Shaping a nanobody against a Pseudomonas peptidase S1 domain-containing protein

The target is a peptidase S1 domain-containing protein from Pseudomonas, possibly just one domain of it.

Target sequence: MKKVLSFLVVGLLAANGAHASSHVGQCVFPKTKTLPNGNLSFVRAIDISDQPSPEAAIKPLVSMETYQISAEENGFIRLVTVPDYSLTDPQATAGKIVGWGKFRDFDVQAPRNCN

Starting nanobody (VHH) sequence: QVQLQESGGGLVQPGGSLRLSCAASGFTVNKHFMSWVRQAPGEGREWVSYIMGGSGLTYYARSVKGRFTIARDNVKNTLYLLMDSLKSDDTAVYYCARKDPGSTGVVMKLHWGQGTQVTVSS

Folding the sequences together gives this model.
Amino acid sequence: MKKVLSFLVVGLLAANGAHASSHVGQCVFPKTKTLPNGNLSFVRAIDISDQPSPEAAIKPLVSMETYQISAEENGFIRLVTVPDYSLTDPQATAGKIVGWGKFRDFDVQAPRNCN
Amino acid sequence: QVQLQESGGGLVQPGGSLRLSCAASGFTVNKHFMSWVRQAPGEGREWVSYIMGGSGLTYYARSVKGRFTIARDNVKNTLYLLMDSLKSDDTAVYYCARKDPGSTGVVMKLHWGQGTQVTVSS
Repeated sequence: MKKVLSFLVVGLLAANGAHASSHVGQCVFPKTKTLPNGNLSFVRAIDISDQPSPEAAIKPLVSMETYQISAEENGFIRLVTVPDYSLTDPQATAGKIVGWGKFRDFDVQAPRNCN
Repeated sequence: QVQLQESGGGLVQPGGSLRLSCAASGFTVNKHFMSWVRQAPGEGREWVSYIMGGSGLTYYARSVKGRFTIARDNVKNTLYLLMDSLKSDDTAVYYCARKDPGSTGVVMKLHWGQGTQVTVSS
């Protein structure tokens, strides 16, 4: 009879990004600048990646919107769309995973509740 | 018809306070991205602050953070900018703006008010 090993206590990975949850659930907006005509644009192009690493970039961010942080790792934040209250159905475009962006390309909004 | 009407500007001494108002009609302020943008003499427009529709999330330009407060009053359908500790560098025309609902690209188009003059001078 083979004995079943008891589980190792999986220590909660407060990974070295132990502050990963310090921004999770908060909302961010891309860093913006004002154009001469008064409209807003990104300060710089923002790469979206499928992993929290610089070499995993797959596409540019193409929407200047609020995003919620669903995860944070290695200076990257995973962006999720939030309700848009200008729509008849605010939830129609909410909850979609966009991908990972560099935290430094975004500004944290206040207060902390995205909704 | 969407309209934005700013008021509350004026002449104030350094260290003084003002409250700007933006009365809105044709839409519900509470449901839309709203912003204050200013233009100093001889300069381009500088984004000051915004408030998100629904959630009311806010952000401030570094130059005004801690001194200015954006707020809204859903009953009066009005956006406010409360300005404290005013400096001469705050002298500008202040515009209320709303995100154009069709604006979804890397450029956010704004619908503007007429502006109100703020002058900070001794």

The site combines strands and loops. The binder's CDR3 runs along target G38, N39, L40 and F42 and reaches V62 and M64, while CDR2 meets target F29 and the stretch from D107 to C114. Numbering is sequential along each chain, not by an antibody scheme, and all changes are in the binder. The structures and binding effects described here are all predicted by computation, not measured.

1. S55M replaces a CDR2 serine that only grazes target Y85 and C114. Predicted binding is essentially unchanged, and the starting design remains the running best. Methionine rests against both residues and target N115, but this extra contact seems to add little.

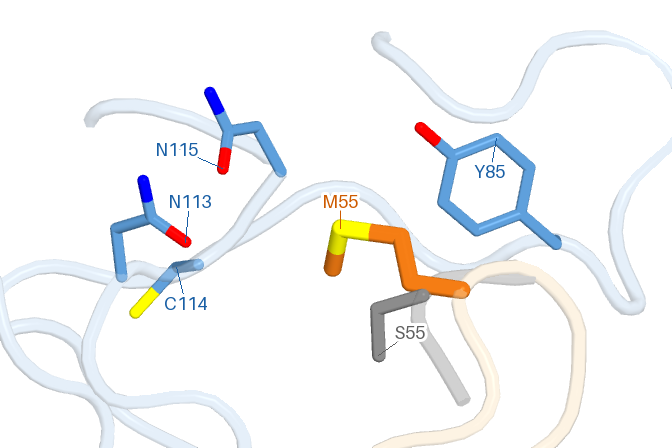
S55M near target Y85, C114 and N115, with the old side chain gray, the new one orange and target residues blue. Here and below, any dashes link polar atoms that lie close in one sampled model; only those that persist from model to model count as bonds in the text.

2. M108I changes a CDR3 methionine that shares a backbone hydrogen bond with target L40 and lies against L40 and M64. The predicted effect is negative. Isoleucine keeps these contacts, so they do not explain the loss; its branched shape may fit less comfortably than flexible methionine.

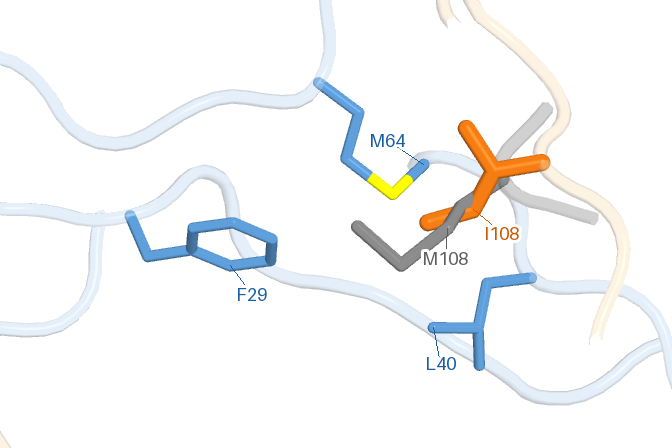
M108I with target F29, L40 and M64.

3. V107G removes a CDR3 side chain that leans on target L35. The change is computed to be strongly unfavorable, and the mutant has no reliable bound model. Glycine gives up a hydrophobic contact and probably loosens the backbone beside binder M108.

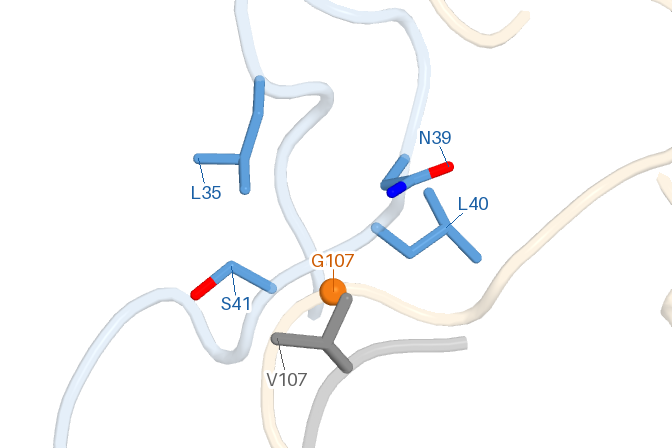
V107G among target L35, N39, L40 and S41.

4. G105F and L110F come together in CDR3. G105 makes a backbone hydrogen bond with target M64, while L110 bonds through its backbone to target N39 and touches L40. Predicted binding is greatly reduced. The binder cannot be placed with confidence; either ring might crowd the interface, but their effects cannot be separated.

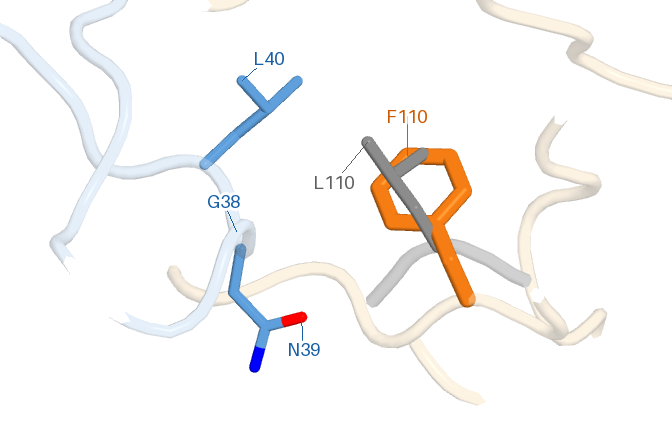
L110F beside target G38, N39 and L40.

5. G56S changes a CDR2 glycine in faint contact with target A110 and P111. It is predicted to be advantageous, and this mutant becomes the running best. S56 forms a backbone hydrogen bond with target N115, and binder Y59 gains contact with target V108. Binder L57 loses target P111, and binder T58 loses its side-chain bond to target A110. Since the new bond uses only backbone atoms, serine may help by favoring a different loop shape.

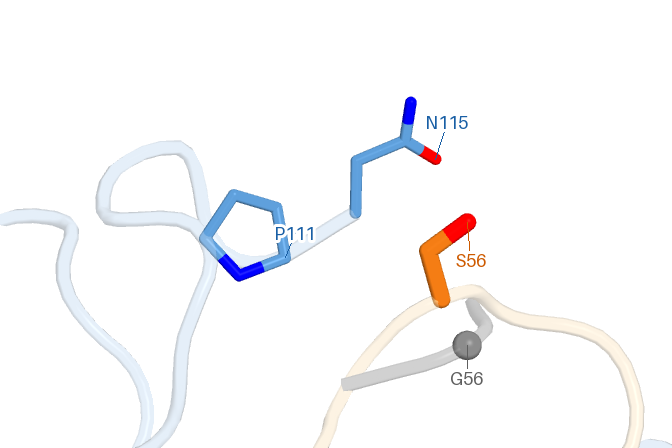
G56S with target P111 and N115.

6. L110V shortens the leucine that sits against target L40 and bonds through its backbone to target N39. This is predicted to be severely damaging. No dependable complex emerges; valine may be too short, or branch too near the backbone, to stand in for leucine.

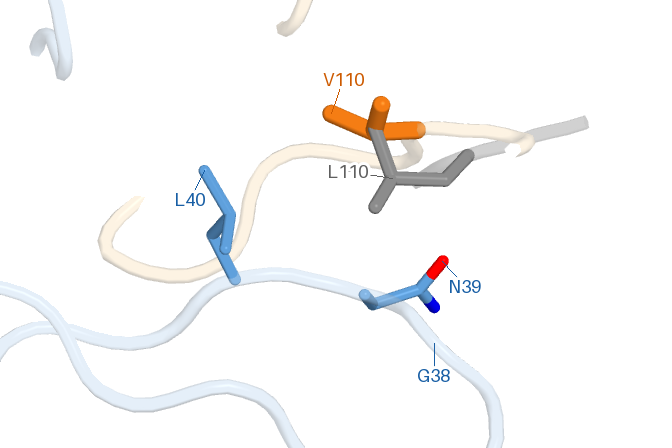
L110V beside target G38, N39 and L40.

7. G54E and K109I replace a CDR2 glycine that brushes target Y85 and a CDR3 lysine lying along target N39. The predicted effect is strongly negative, leaving the bound arrangement uncertain. The pair makes the binder more negative and puts a branched hydrophobic residue by a polar one, but neither change can be singled out.

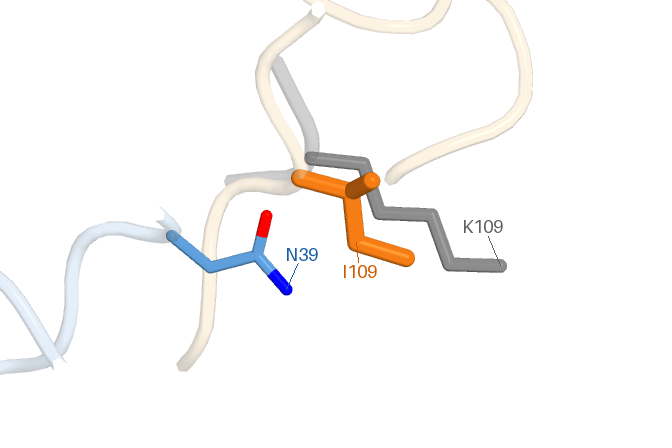
K109I next to target N39.

8. G54W and T58P alter that same glycine near target Y85 and a CDR2 threonine whose backbone pairs with target A110. Predicted binding is reduced. Tryptophan reaches target Y85 and R112, but proline makes no lasting contact. Neighboring CDR2 residues also lose the bond to target N115 and contacts with C114 and V108. Proline, which lacks a backbone NH, plausibly disturbs this segment, though tryptophan may contribute.

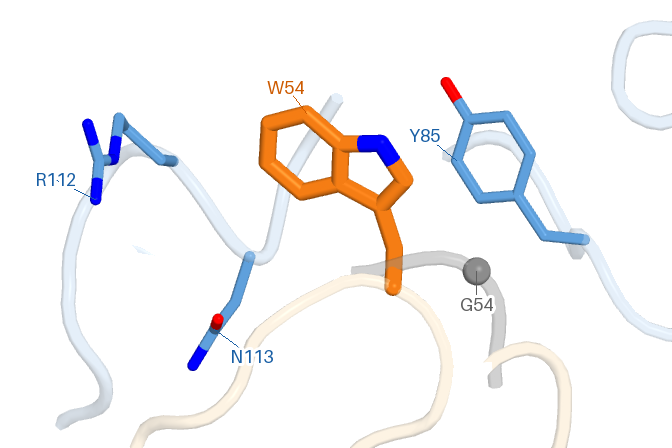
G54W with target Y85, R112 and N113.

9. T58N and M108R change the threonine bonded to target A110 and the methionine against target L40 and M64. Together they are computed to be highly unfavorable. There is no trustworthy pose to inspect. A charge among hydrophobic side chains is a likely cost, although M108R is not tested alone.

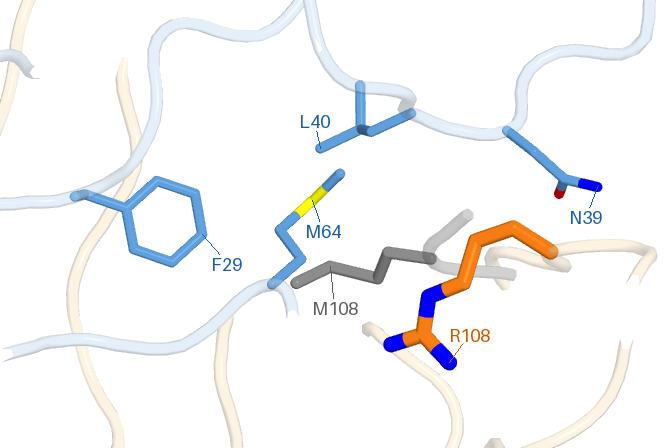
M108R laid onto the earlier design's pose, with target F29, N39, L40 and M64.

10. T104S trims a CDR3 residue that has no stable contact with the target. It is predicted to be tolerated, without a gain, and is not kept. Serine likewise finds no partner. Binder Y50 and Y59 lose packing against target Q109 and V108, respectively, apparently at little cost.

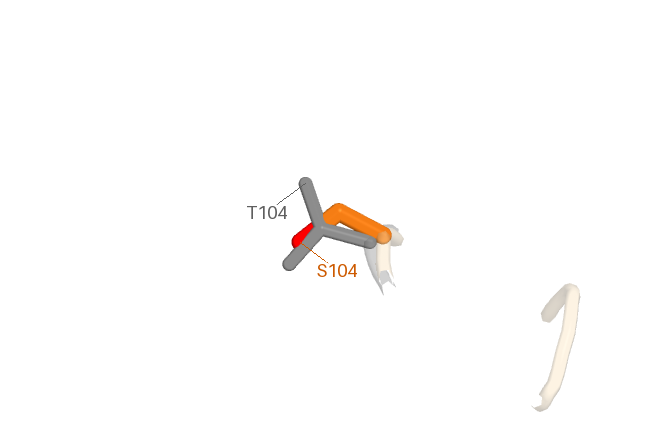
T104S, with no target residue close enough to be drawn.

11. G53A and G102R replace a CDR2 glycine that skims target Y85 and a CDR3 glycine with no settled target contact. Predicted binding is improved, and both changes join G56S in the running best. A53 fits against target S86, while binder S56 now bonds to the backbone of target N115 through its side chain instead of its backbone. R102 finds no steady partner. Alanine's contact offers the visible explanation, but arginine could act through charge or loop shape.

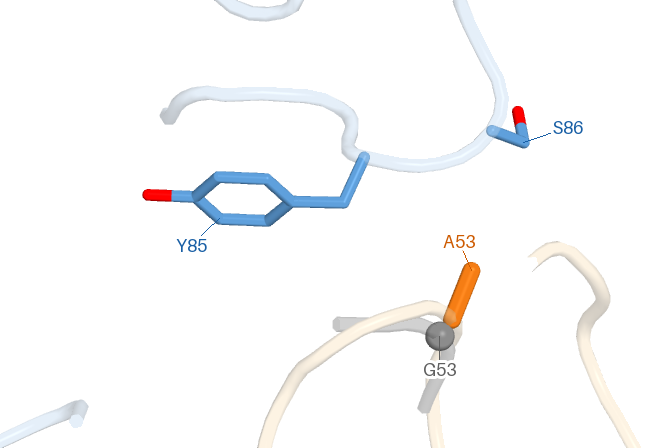
G53A beside target Y85 and S86.

12. L57Y and M108I change the CDR2 leucine nestled against target C27, Q109 and C114, and the methionine on target L40 and M64. The pair is predicted to be very damaging, and no convincing complex results. M108I was already unfavorable alone in the starting design; the larger loss here suggests that tyrosine also fits poorly.

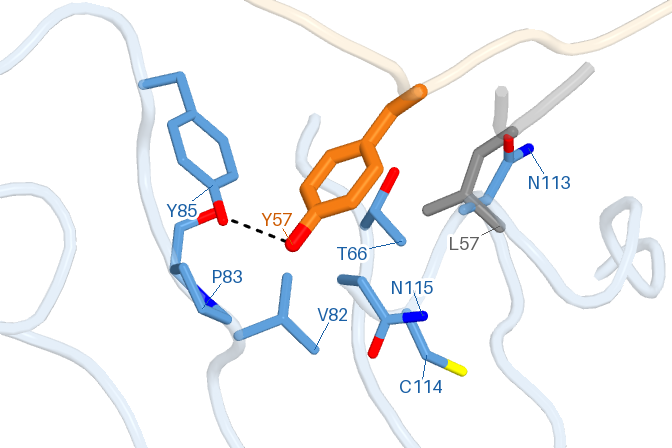
L57Y with target T66, Y85, C114 and N115.

13. S56L and V106Y replace the serine bonded to target N115 and a CDR3 valine touching target F42 and V62. The predicted effect is negative. Tyrosine keeps both contacts and adds backbone hydrogen bonds to the same residues, whereas leucine loses the serine's bond and only grazes the target. That loss may outweigh the gain, or the ring may carry a cost of its own.

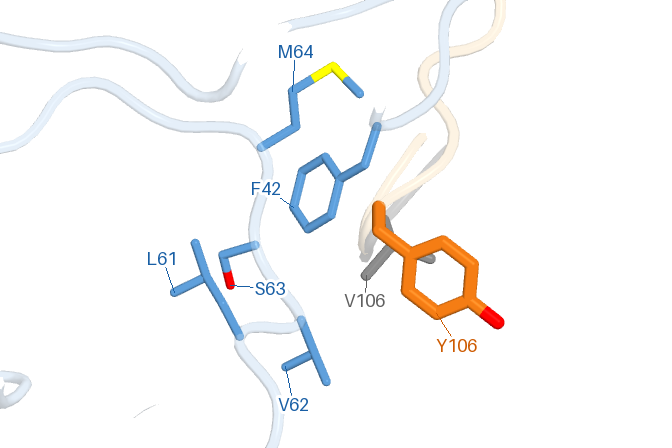
V106Y among target F42, L61, V62 and M64.

14. G105L adds a side chain to the glycine whose backbone pairs with target M64. Predicted binding is sharply reduced. The bond survives and leucine even touches target V62, so the contacts do not account for the result. The loop may need glycine's small size or backbone freedom, which would also fit the mutant containing G105F.

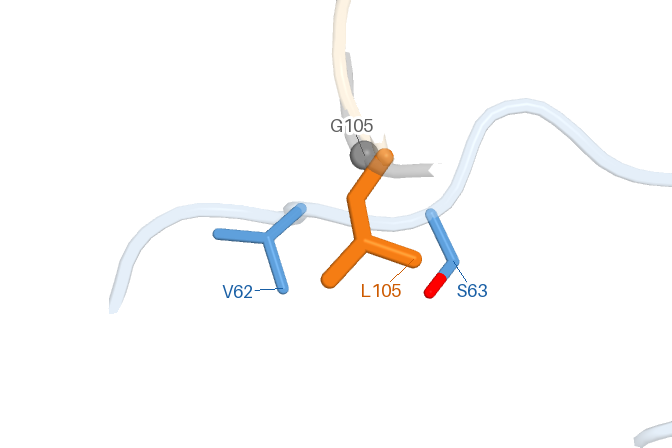
G105L next to target V62 and S63.

15. Y59N replaces a CDR2 tyrosine that hydrogen-bonds to target D107 and lies against D107 and V108. The change is computed to be favorable and enters the running best. Asparagine bonds to the backbone of target V108 and to Q109, which it also rests against. Binder W47 gains contact with target T32 and K33, while binder S56 loses its bond to target N115. A shorter polar side chain may let the surfaces settle closer together.

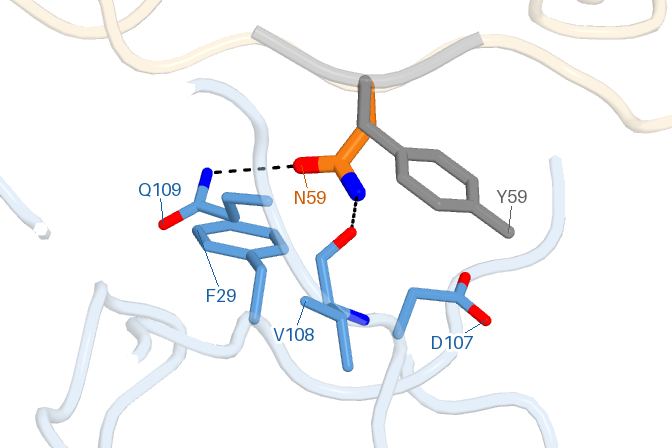
Y59N with target F29, D107, V108 and Q109.

16. L110M changes the leucine touching target L40 and bonded through its backbone to target N39. Predicted binding is about the same, so leucine stays. Methionine preserves both interactions, probably because it has the reach that valine lacks without phenylalanine's rigid bulk.

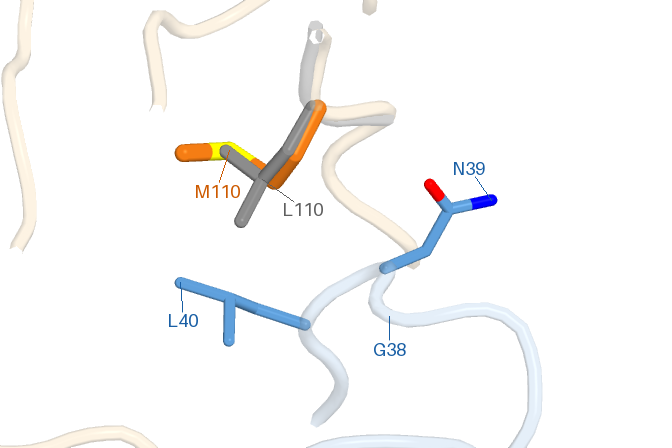
L110M beside target G38, N39 and L40.

The overall best is mutant 15, carrying G53A, G56S, Y59N and G102R. Its predicted binding is greatly improved over the start, and its interface is modelled with confidence.

Final sequence: QVQLQESGGGLVQPGGSLRLSCAASGFTVNKHFMSWVRQAPGEGREWVSYIMAGSSLTNYARSVKGRFTIARDNVKNTLYLLMDSLKSDDTAVYYCARKDPRSTGVVMKLHWGQGTQVTVSS

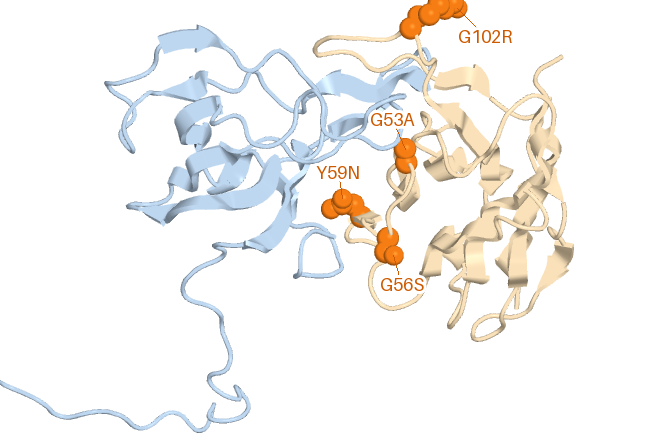
The whole final complex, with the target pale blue, the binder pale orange and side chains that differ from the start as orange spheres.

The predictions favor a binder whose CDR3 backbone bonds to target N39, L40 and M64 while hydrophobic side chains cover target L40, F42, V62 and M64. In the binder, that means glycine at 105, valines retained at 106 and 107, methionine at 108, and leucine or methionine at 110. Binder F33, W47, Y50, M52 and W112 add contacts around target F29, G38 and L40, though no alternatives are tested there.

In CDR2, the predictions favor modest side chains: serine at 56, asparagine at 59 facing target V108 and Q109, and alanine at 53, which is tested only alongside arginine at 102. Binder L57 and T58 are best retained, on the evidence of paired changes. The clearest things to avoid are bulk at 105, glycine at 107, and branching next to the backbone at 108 or 110; proline at 58 and a charge at 108 are also suspect. Extra contacts from a larger side chain do not by themselves improve predicted binding.